Q: The target is a response regulatory domain-containing protein from a Dehalococcoidia bacterium: MQEQRRVLVVGRDTDDMDTVTSTLEGSGYSVTGTLHDDIAIDLAASSEFDAILMADMTQKERTELRGEVLRKQPKIKVVQAEGPESVLTLLKQALR

The starting nanobody, numbered sequentially along its chain, is: EVQLVESGGGLVQAGGSLRLSCVASGITRNFKLMAWYRQPPGNERDWVATIQRTGTSYADSVKGRFTVSRDNAKNTLYLQMNSLEPEDTATYYCWDDQNNIWGQGTLVTVSS

This is the structural model for those sequences.
Amino acid sequence: MQEQRRVLVVGRDTDDMDTVTSTLEGSGYSVTGTLHDDIAIDLAASSEFDAILMADMTQKERTELRGEVLRKQPKIKVVQAEGPESVLTLLKQALR
Amino acid sequence: EVQLVESGGGLVQAGGSLRLSCVASGITRNFKLMAWYRQPPGNERDWVATIQRTGTSYADSVKGRFTVSRDNAKNTLYLQMNSLEPEDTATYYCWDDQNNIWGQGTLVTVSS
Repeated sequence: MQEQRRVLVVGRDTDDMDTVTSTLEGSGYSVTGTLHDDIAIDLAASSEFDAILMADMTQKERTELRGEVLRKQPKIKVVQAEGPESVLTLLKQALR
Repeated sequence: EVQLVESGGGLVQAGGSLRLSCVASGITRNFKLMAWYRQPPGNERDWVATIQRTGTSYADSVKGRFTVSRDNAKNTLYLQMNSLEPEDTATYYCWDDQNNIWGQGTLVTVSS
């Protein structure tokens, strides 16, 4: 029995979020997507994820969110993507 | 225009059950994440549960007692609350991630 990998996606752009979510779900991941950092932190405090993928964020935003999420789930893999076209490759590398 | 309207709150004795509804209208996208929050009197708003296409998540304080569900045909989000305790007394809000909008809330009072 294979357990589906769980991915938390945090972004800023609705169209990019739709694309990332569809791409990852099409590759067999369980995806939870949010446009809001406070929701991402609440979810990380209450549900286990294999990875968090941060898209469309400034470096400052990524650093702050990374810090908050790692406090809740220290083992979570952190993936930072410039846009939807690289997310699958980066996620697969992080979850090896 | 996206609107959220909660209903189903009321007074219930400890150990009882209530089912809250949240009727949503407007444009929605494929990743529709919605959530229930609650605000106890005089306190900050607390996350309760999240639902999206691929699953649900719950705050530790409500796991096993509360169930979130969705009826897409009615554009309605539900929160089934069982084994209610006085600490569950709060105004319950539904929330839509895509549009960052809140409903007006529905009051749940649990008496001992």

A: All structures and outcomes here are a model's predictions, plausible but never measured.

Q: Is aspartate in place of the binder's Phe31, in CDR1, bad news for binding?

A: No, it's predicted to be very good news, and the change is kept. Phe31 rests against the target's Asp18, whereas aspartate has no steady partner. The binder's Arg29 also loses target Thr14 and Asp15, and its Tyr37 loses target Ile39. These contacts don't explain the gain.

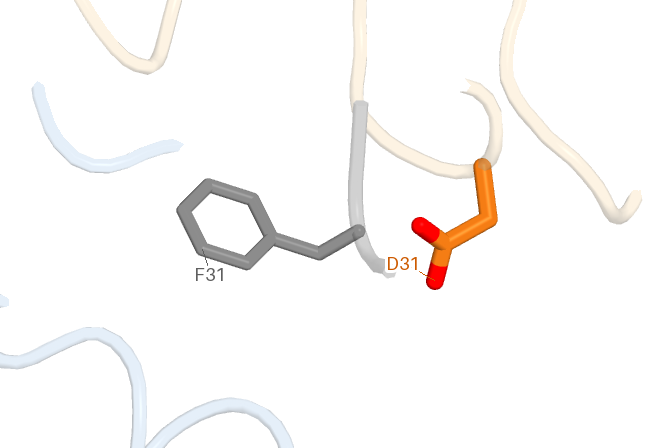
Aspartate (orange) in place of Phe31 (gray), old binder overlaid on the new pose, with no target residue (blue in close-ups) near enough to draw. The close-ups each come from a single predicted structure, whose polar contacts are dashed; some don't hold up in repeat predictions, and the text doesn't count them.

Q: With asparagine in place of Asp97, in CDR3, is the binder stronger or weaker?

A: Much weaker than the best design so far, by prediction. Asp97 hydrogen-bonds to the target's Thr34 and Leu35 backbone, and through its own backbone to His36. Asparagine is similar in size but uncharged, and yields no reliable pose.

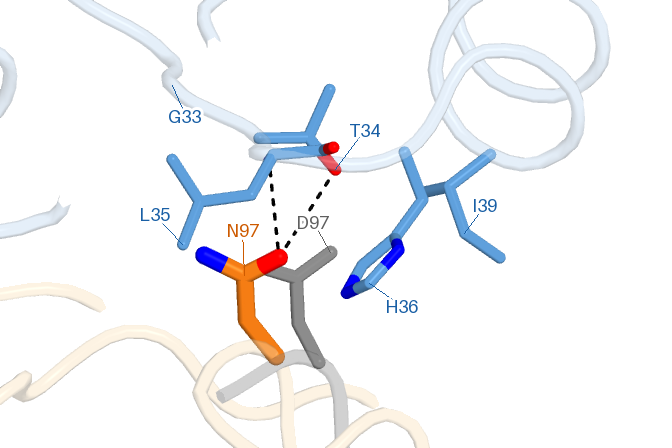
Asparagine in place of Asp97, beside target Thr34, Leu35 and His36.

Q: Is leucine in place of Asp97 likely to make the binder stickier?

A: No, it's predicted to be far less sticky, with no dependable pose. Leucine's side chain cannot accept the hydrogen bonds that aspartate does, a probable handicap here.

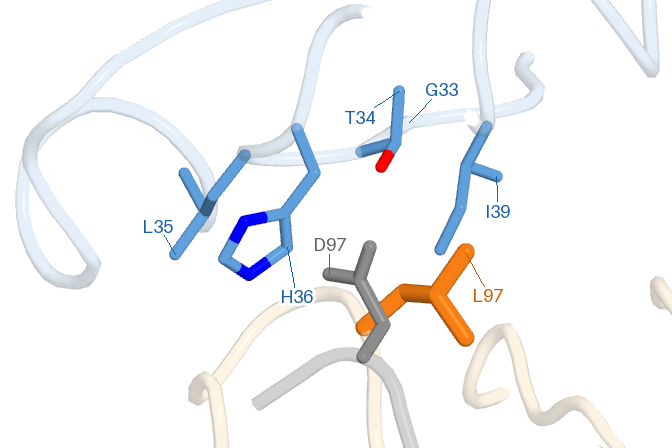
Leucine in place of Asp97, beside target Thr34, Leu35 and His36.

Q: Should arginine in place of Asp97 be avoided?

A: Yes, predicted binding drops sharply. The binder sits differently, with arginine reaching the target's Thr21, Ser22 and Glu25. A salt bridge to Glu25 apparently cannot replace the original hydrogen bonds.

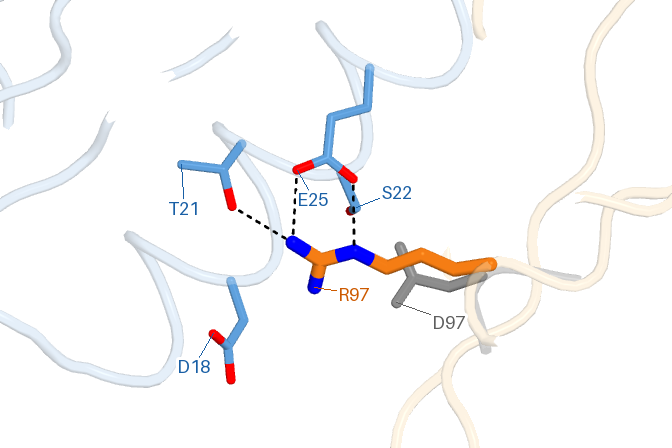
Arginine in place of Asp97, near target Thr21, Ser22 and Glu25, with the old binder overlaid on the new pose.

Q: Up, down or flat: binding after glutamine in place of Arg53, in CDR2?

A: Far down, in the model. Arg53 forms a salt bridge with the target's Glu25, while neutral glutamine finds no lasting contact and so seems to offer nothing in return.

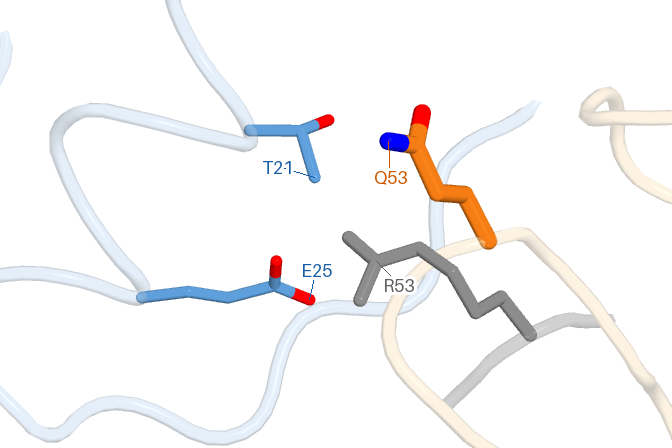
Glutamine in place of Arg53, near target Thr21 and Glu25.

Q: What is the expected outcome of isoleucine in place of Arg53?

A: Probably greatly diminished binding. Short, branched isoleucine cannot pair with the target's Glu25, and no trustworthy pose emerges to show a substitute contact.

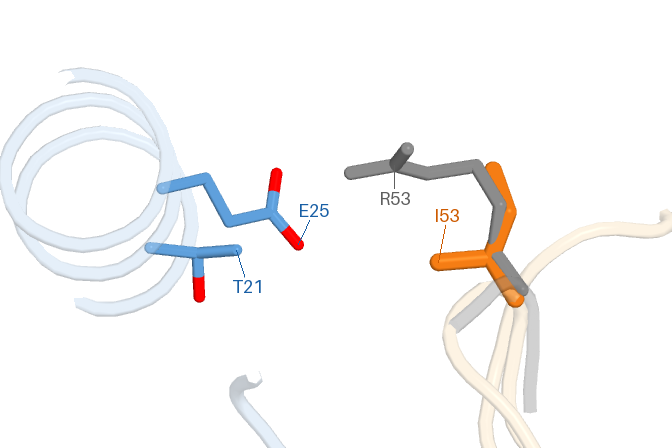
Isoleucine in place of Arg53, overlaid on the earlier pose near target Thr21 and Glu25.

Q: Is glutamine in place of Asn100, in CDR3, bad news?

A: Yes, very bad news for predicted binding. Asn100 lies against the target's His36, but the longer glutamine only grazes His36 and Leu35. Although binder Tyr37 regains target Ile39, binder Asp97 loses its backbone bond to His36, suggesting that the extra length unsettles the loop.

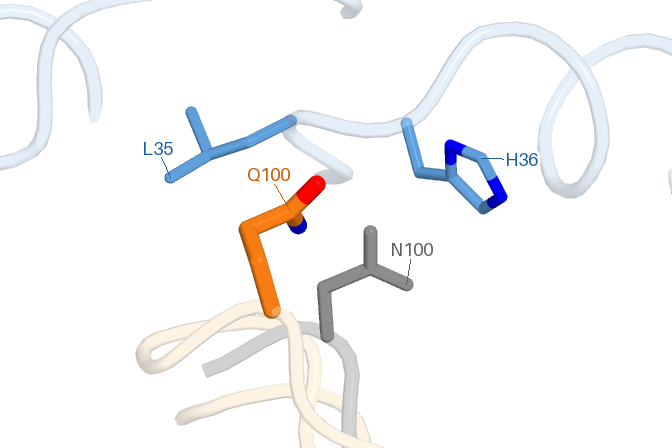
Glutamine in place of Asn100, beside target Leu35 and His36.

Q: Does glycine in place of Ala35, in CDR1, give a stronger or weaker binder?

A: A much weaker one, as modelled. Ala35 just brushes the target's Ile39, and glycine has no steady contact. The binder's Trp95 also loses target His36, so alanine's methyl group may help position that ring.

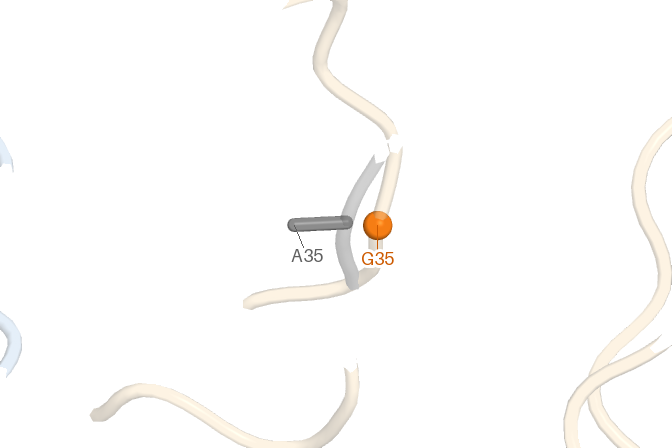
Glycine in place of Ala35, old binder overlaid on the new pose, with no target residue near enough to draw.

Q: Is tyrosine in place of Gln52, in CDR2, likely to make it stickier?

A: No, far less sticky is the prediction. Gln52 lies against the target's Thr32 and hydrogen-bonds to the strand backbone at Val31 and Gly33. Tyrosine gives no convincing pose, perhaps because its bulky ring cannot reproduce the amide's bonds.

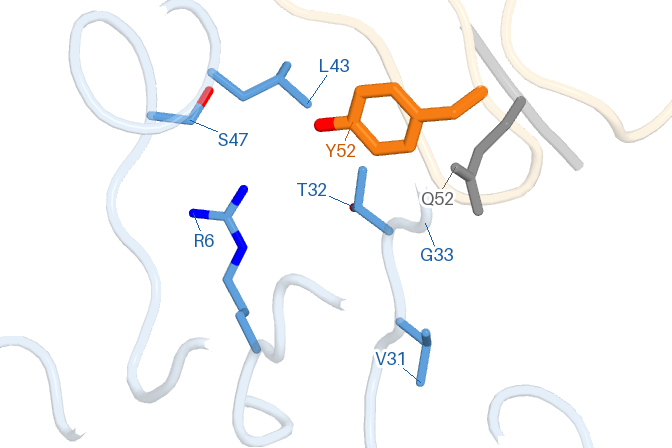
Tyrosine in place of Gln52, near target Val31, Thr32 and Gly33.

Q: Should methionine in place of Trp95, in CDR3, be avoided?

A: Yes, computed binding falls steeply. Tryptophan spans the target's His36 and Ile39, while methionine keeps only Ile39. The pose shifts, trading contacts elsewhere, which suggests that the broad ring helps seat the binder.

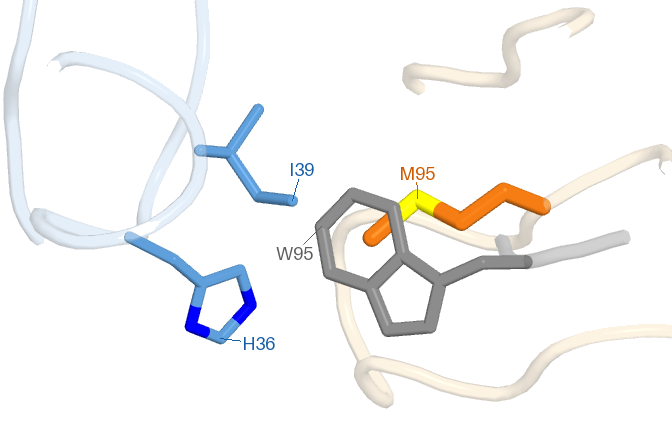
Methionine in place of Trp95, near target His36 and Ile39.

Q: Up, down or flat after phenylalanine in place of Arg53?

A: Predicted binding is about flat, and arginine stays. The salt bridge to target Glu25 disappears, but the pose shifts: phenylalanine meets target Asp18, and binder Leu33 meets target Gly33. The bridge therefore seems replaceable when other contacts compensate.

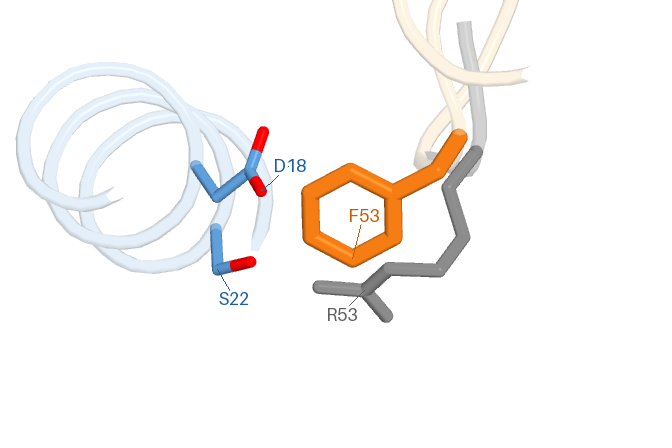
Phenylalanine in place of Arg53, near target Asp18 and Ser22, with the old binder overlaid on the new pose.

Q: What is expected from asparagine in place of Gly55, in CDR2?

A: Probably improved binding, making this the best design so far. Glycine has no steady contact, whereas asparagine hydrogen-bonds to the target's Ser30 and Val31 backbone, though binder Gln52 gives up its own Val31 bond. A side chain that reaches this strand plausibly helps.

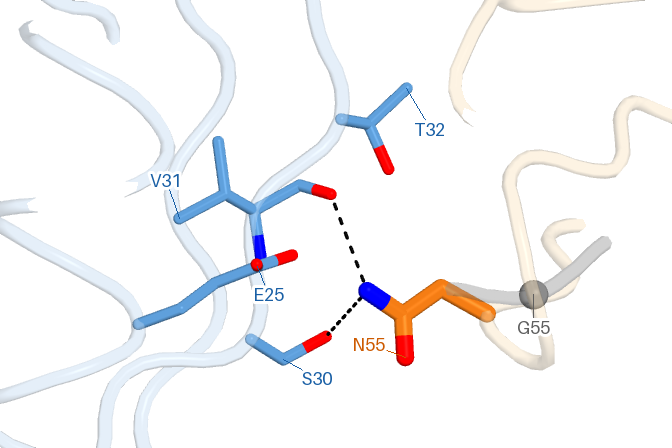
Asparagine in place of Gly55, near target Ser30, Val31 and Thr32.

Q: Is histidine in place of Ser57, also in CDR2, bad news?

A: No, the model makes it good news, and it joins Asp31 and Asn55. Serine hydrogen-bonds to the target's Arg6 and touches Glu48 and Phe49. Histidine instead bonds to Thr32 and Ser47 while nestling against Leu43 and Phe49. Its polar ring seems to suit this mix of hydroxyls and hydrophobic side chains, although contacts elsewhere change too.

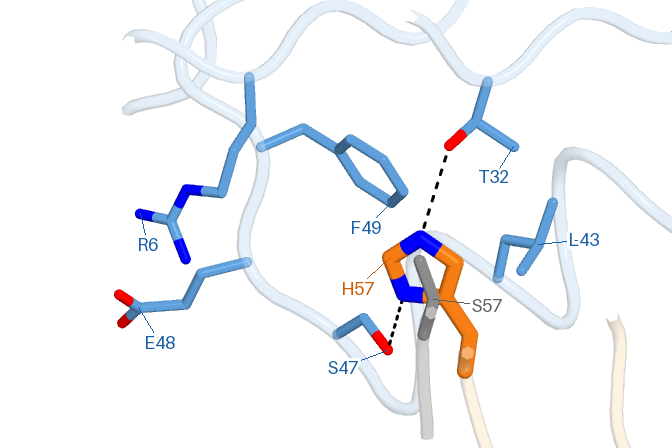
Histidine in place of Ser57, among target Thr32, Leu43, Ser47 and Phe49.

Q: With histidine in place of Trp95, is the binder stronger or weaker?

A: Weaker, by prediction. The smaller ring loses the target's Ile39 and only skims His36. Like methionine, it appears unable to cover both.

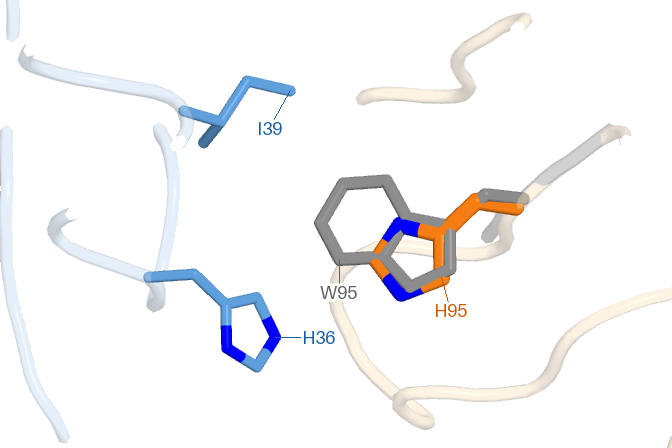
Histidine in place of Trp95, near target His36 and Ile39.

Q: Is histidine in place of Arg29, in CDR1, likely to make it stickier?

A: No, predicted binding is about unchanged, and arginine stays. Its salt bridge to the target's Asp18 vanishes with nothing steady replacing it, so that pairing seems to contribute little.

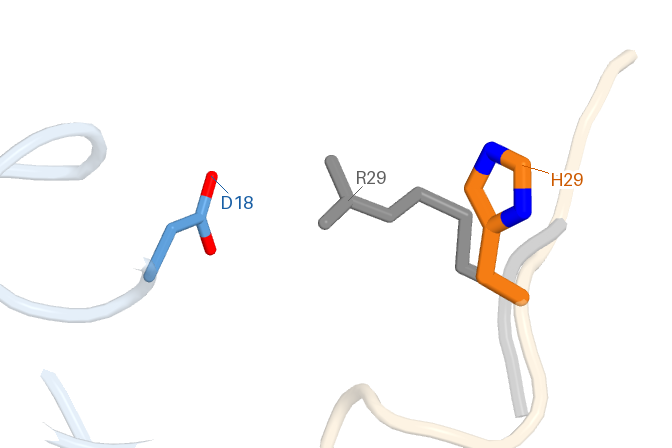
Histidine in place of Arg29, near target Asp18.

Q: Should tyrosine in place of Asn55 be avoided?

A: Not necessarily; it's predicted to be roughly neutral, though asparagine is retained. Tyrosine leans on the target's Ser30 without asparagine's hydrogen bonds, so packing can apparently substitute here.

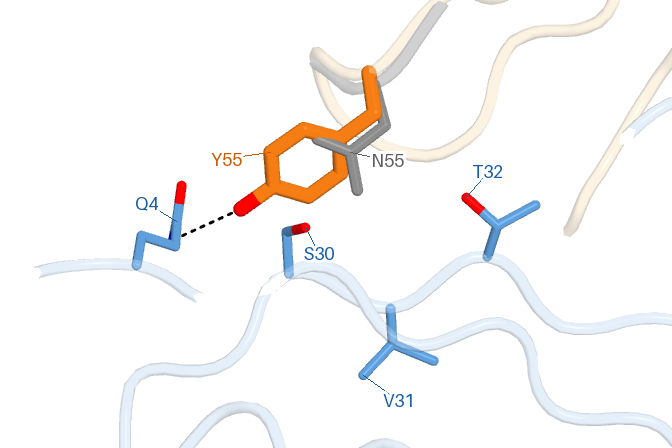
Tyrosine in place of Asn55, near target Ser30, Val31 and Thr32.

Q: Up, down or flat after glutamate in place of Asp97?

A: Steeply down, as computed. Glutamate keeps the charge and the bonds to target Thr34 and Leu35, but the backbone bond to His36 goes. The binder's Trp47 and Thr50 also lose target Ile39, and its Gln98 loses target Thr14. One extra methylene may be enough to disturb the fit.

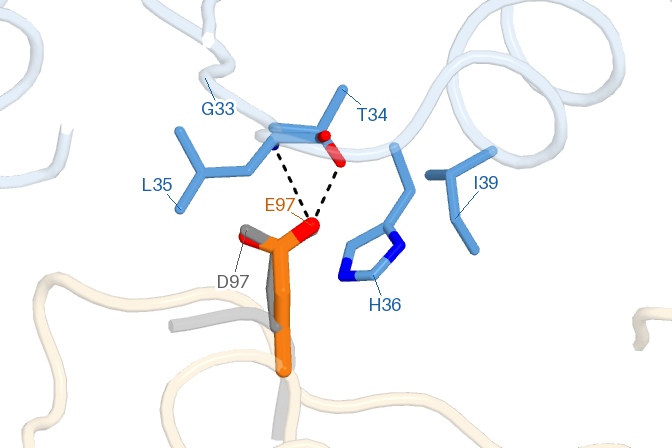
Glutamate in place of Asp97, beside target Thr34, Leu35 and His36.

Q: What is the expected outcome of histidine in place of Ala59, in CDR2?

A: Probably unchanged binding, so alanine stays. Either residue makes only glancing contact with the target's Ser46, and a new backbone bond from binder Asp60 to Ser46 brings no evident benefit.

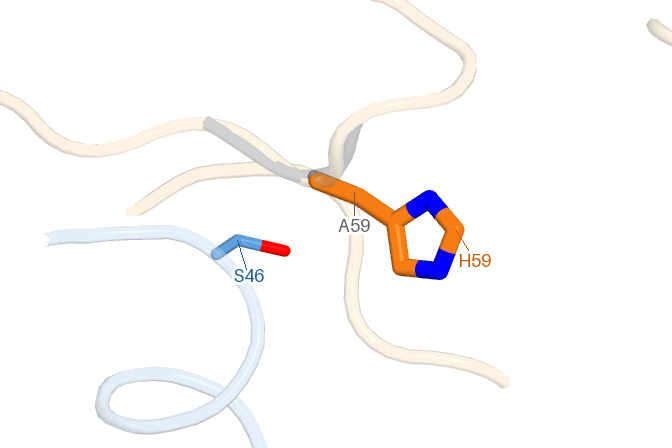
Histidine in place of Ala59, near target Ser46.

Q: Which design is best overall?

A: The one combining Asp31, Asn55 and His57, which has a confidently modelled interface and is predicted to bind far better than the start: EVQLVESGGGLVQAGGSLRLSCVASGITRNDKLMAWYRQPPGNERDWVATIQRTNTHYADSVKGRFTVSRDNAKNTLYLQMNSLEPEDTATYYCWDDQNNIWGQGTLVTVSS

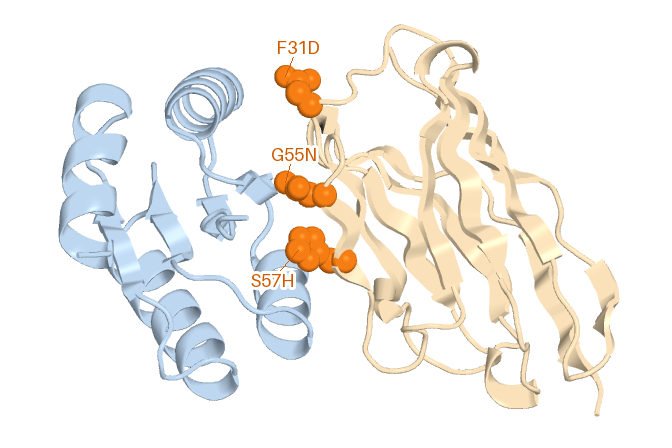
The final complex, with the target pale blue, the binder pale orange and the changed side chains as orange spheres.

Q: What does this target want from a binder?

A: The predictions favor a closely fitted CDR3 around the target's Thr34, Leu35, His36 and Ile39. That means Asp97 for its short, charged hydrogen-bonding group, Trp95 for its broad ring and Asn100 for its compact amide, with the binder's Ala35 perhaps giving support.

In CDR2, they favor Gln52's amide against the target's strand, asparagine or tyrosine at 55 to reach target Ser30, and histidine's polar ring at 57. Position 53 suits arginine paired with target Glu25, or phenylalanine in a shifted pose. In CDR1, aspartate beats phenylalanine at 31 for unclear reasons, despite lying near the like-charged target Asp18. Binder positions 29 and 59 tolerate histidine without gain.

They argue against replacing the binder's Asp97, even conservatively, shrinking Trp95 or Ala35, lengthening Asn100, or putting tyrosine at 52 or glutamine or isoleucine at 53.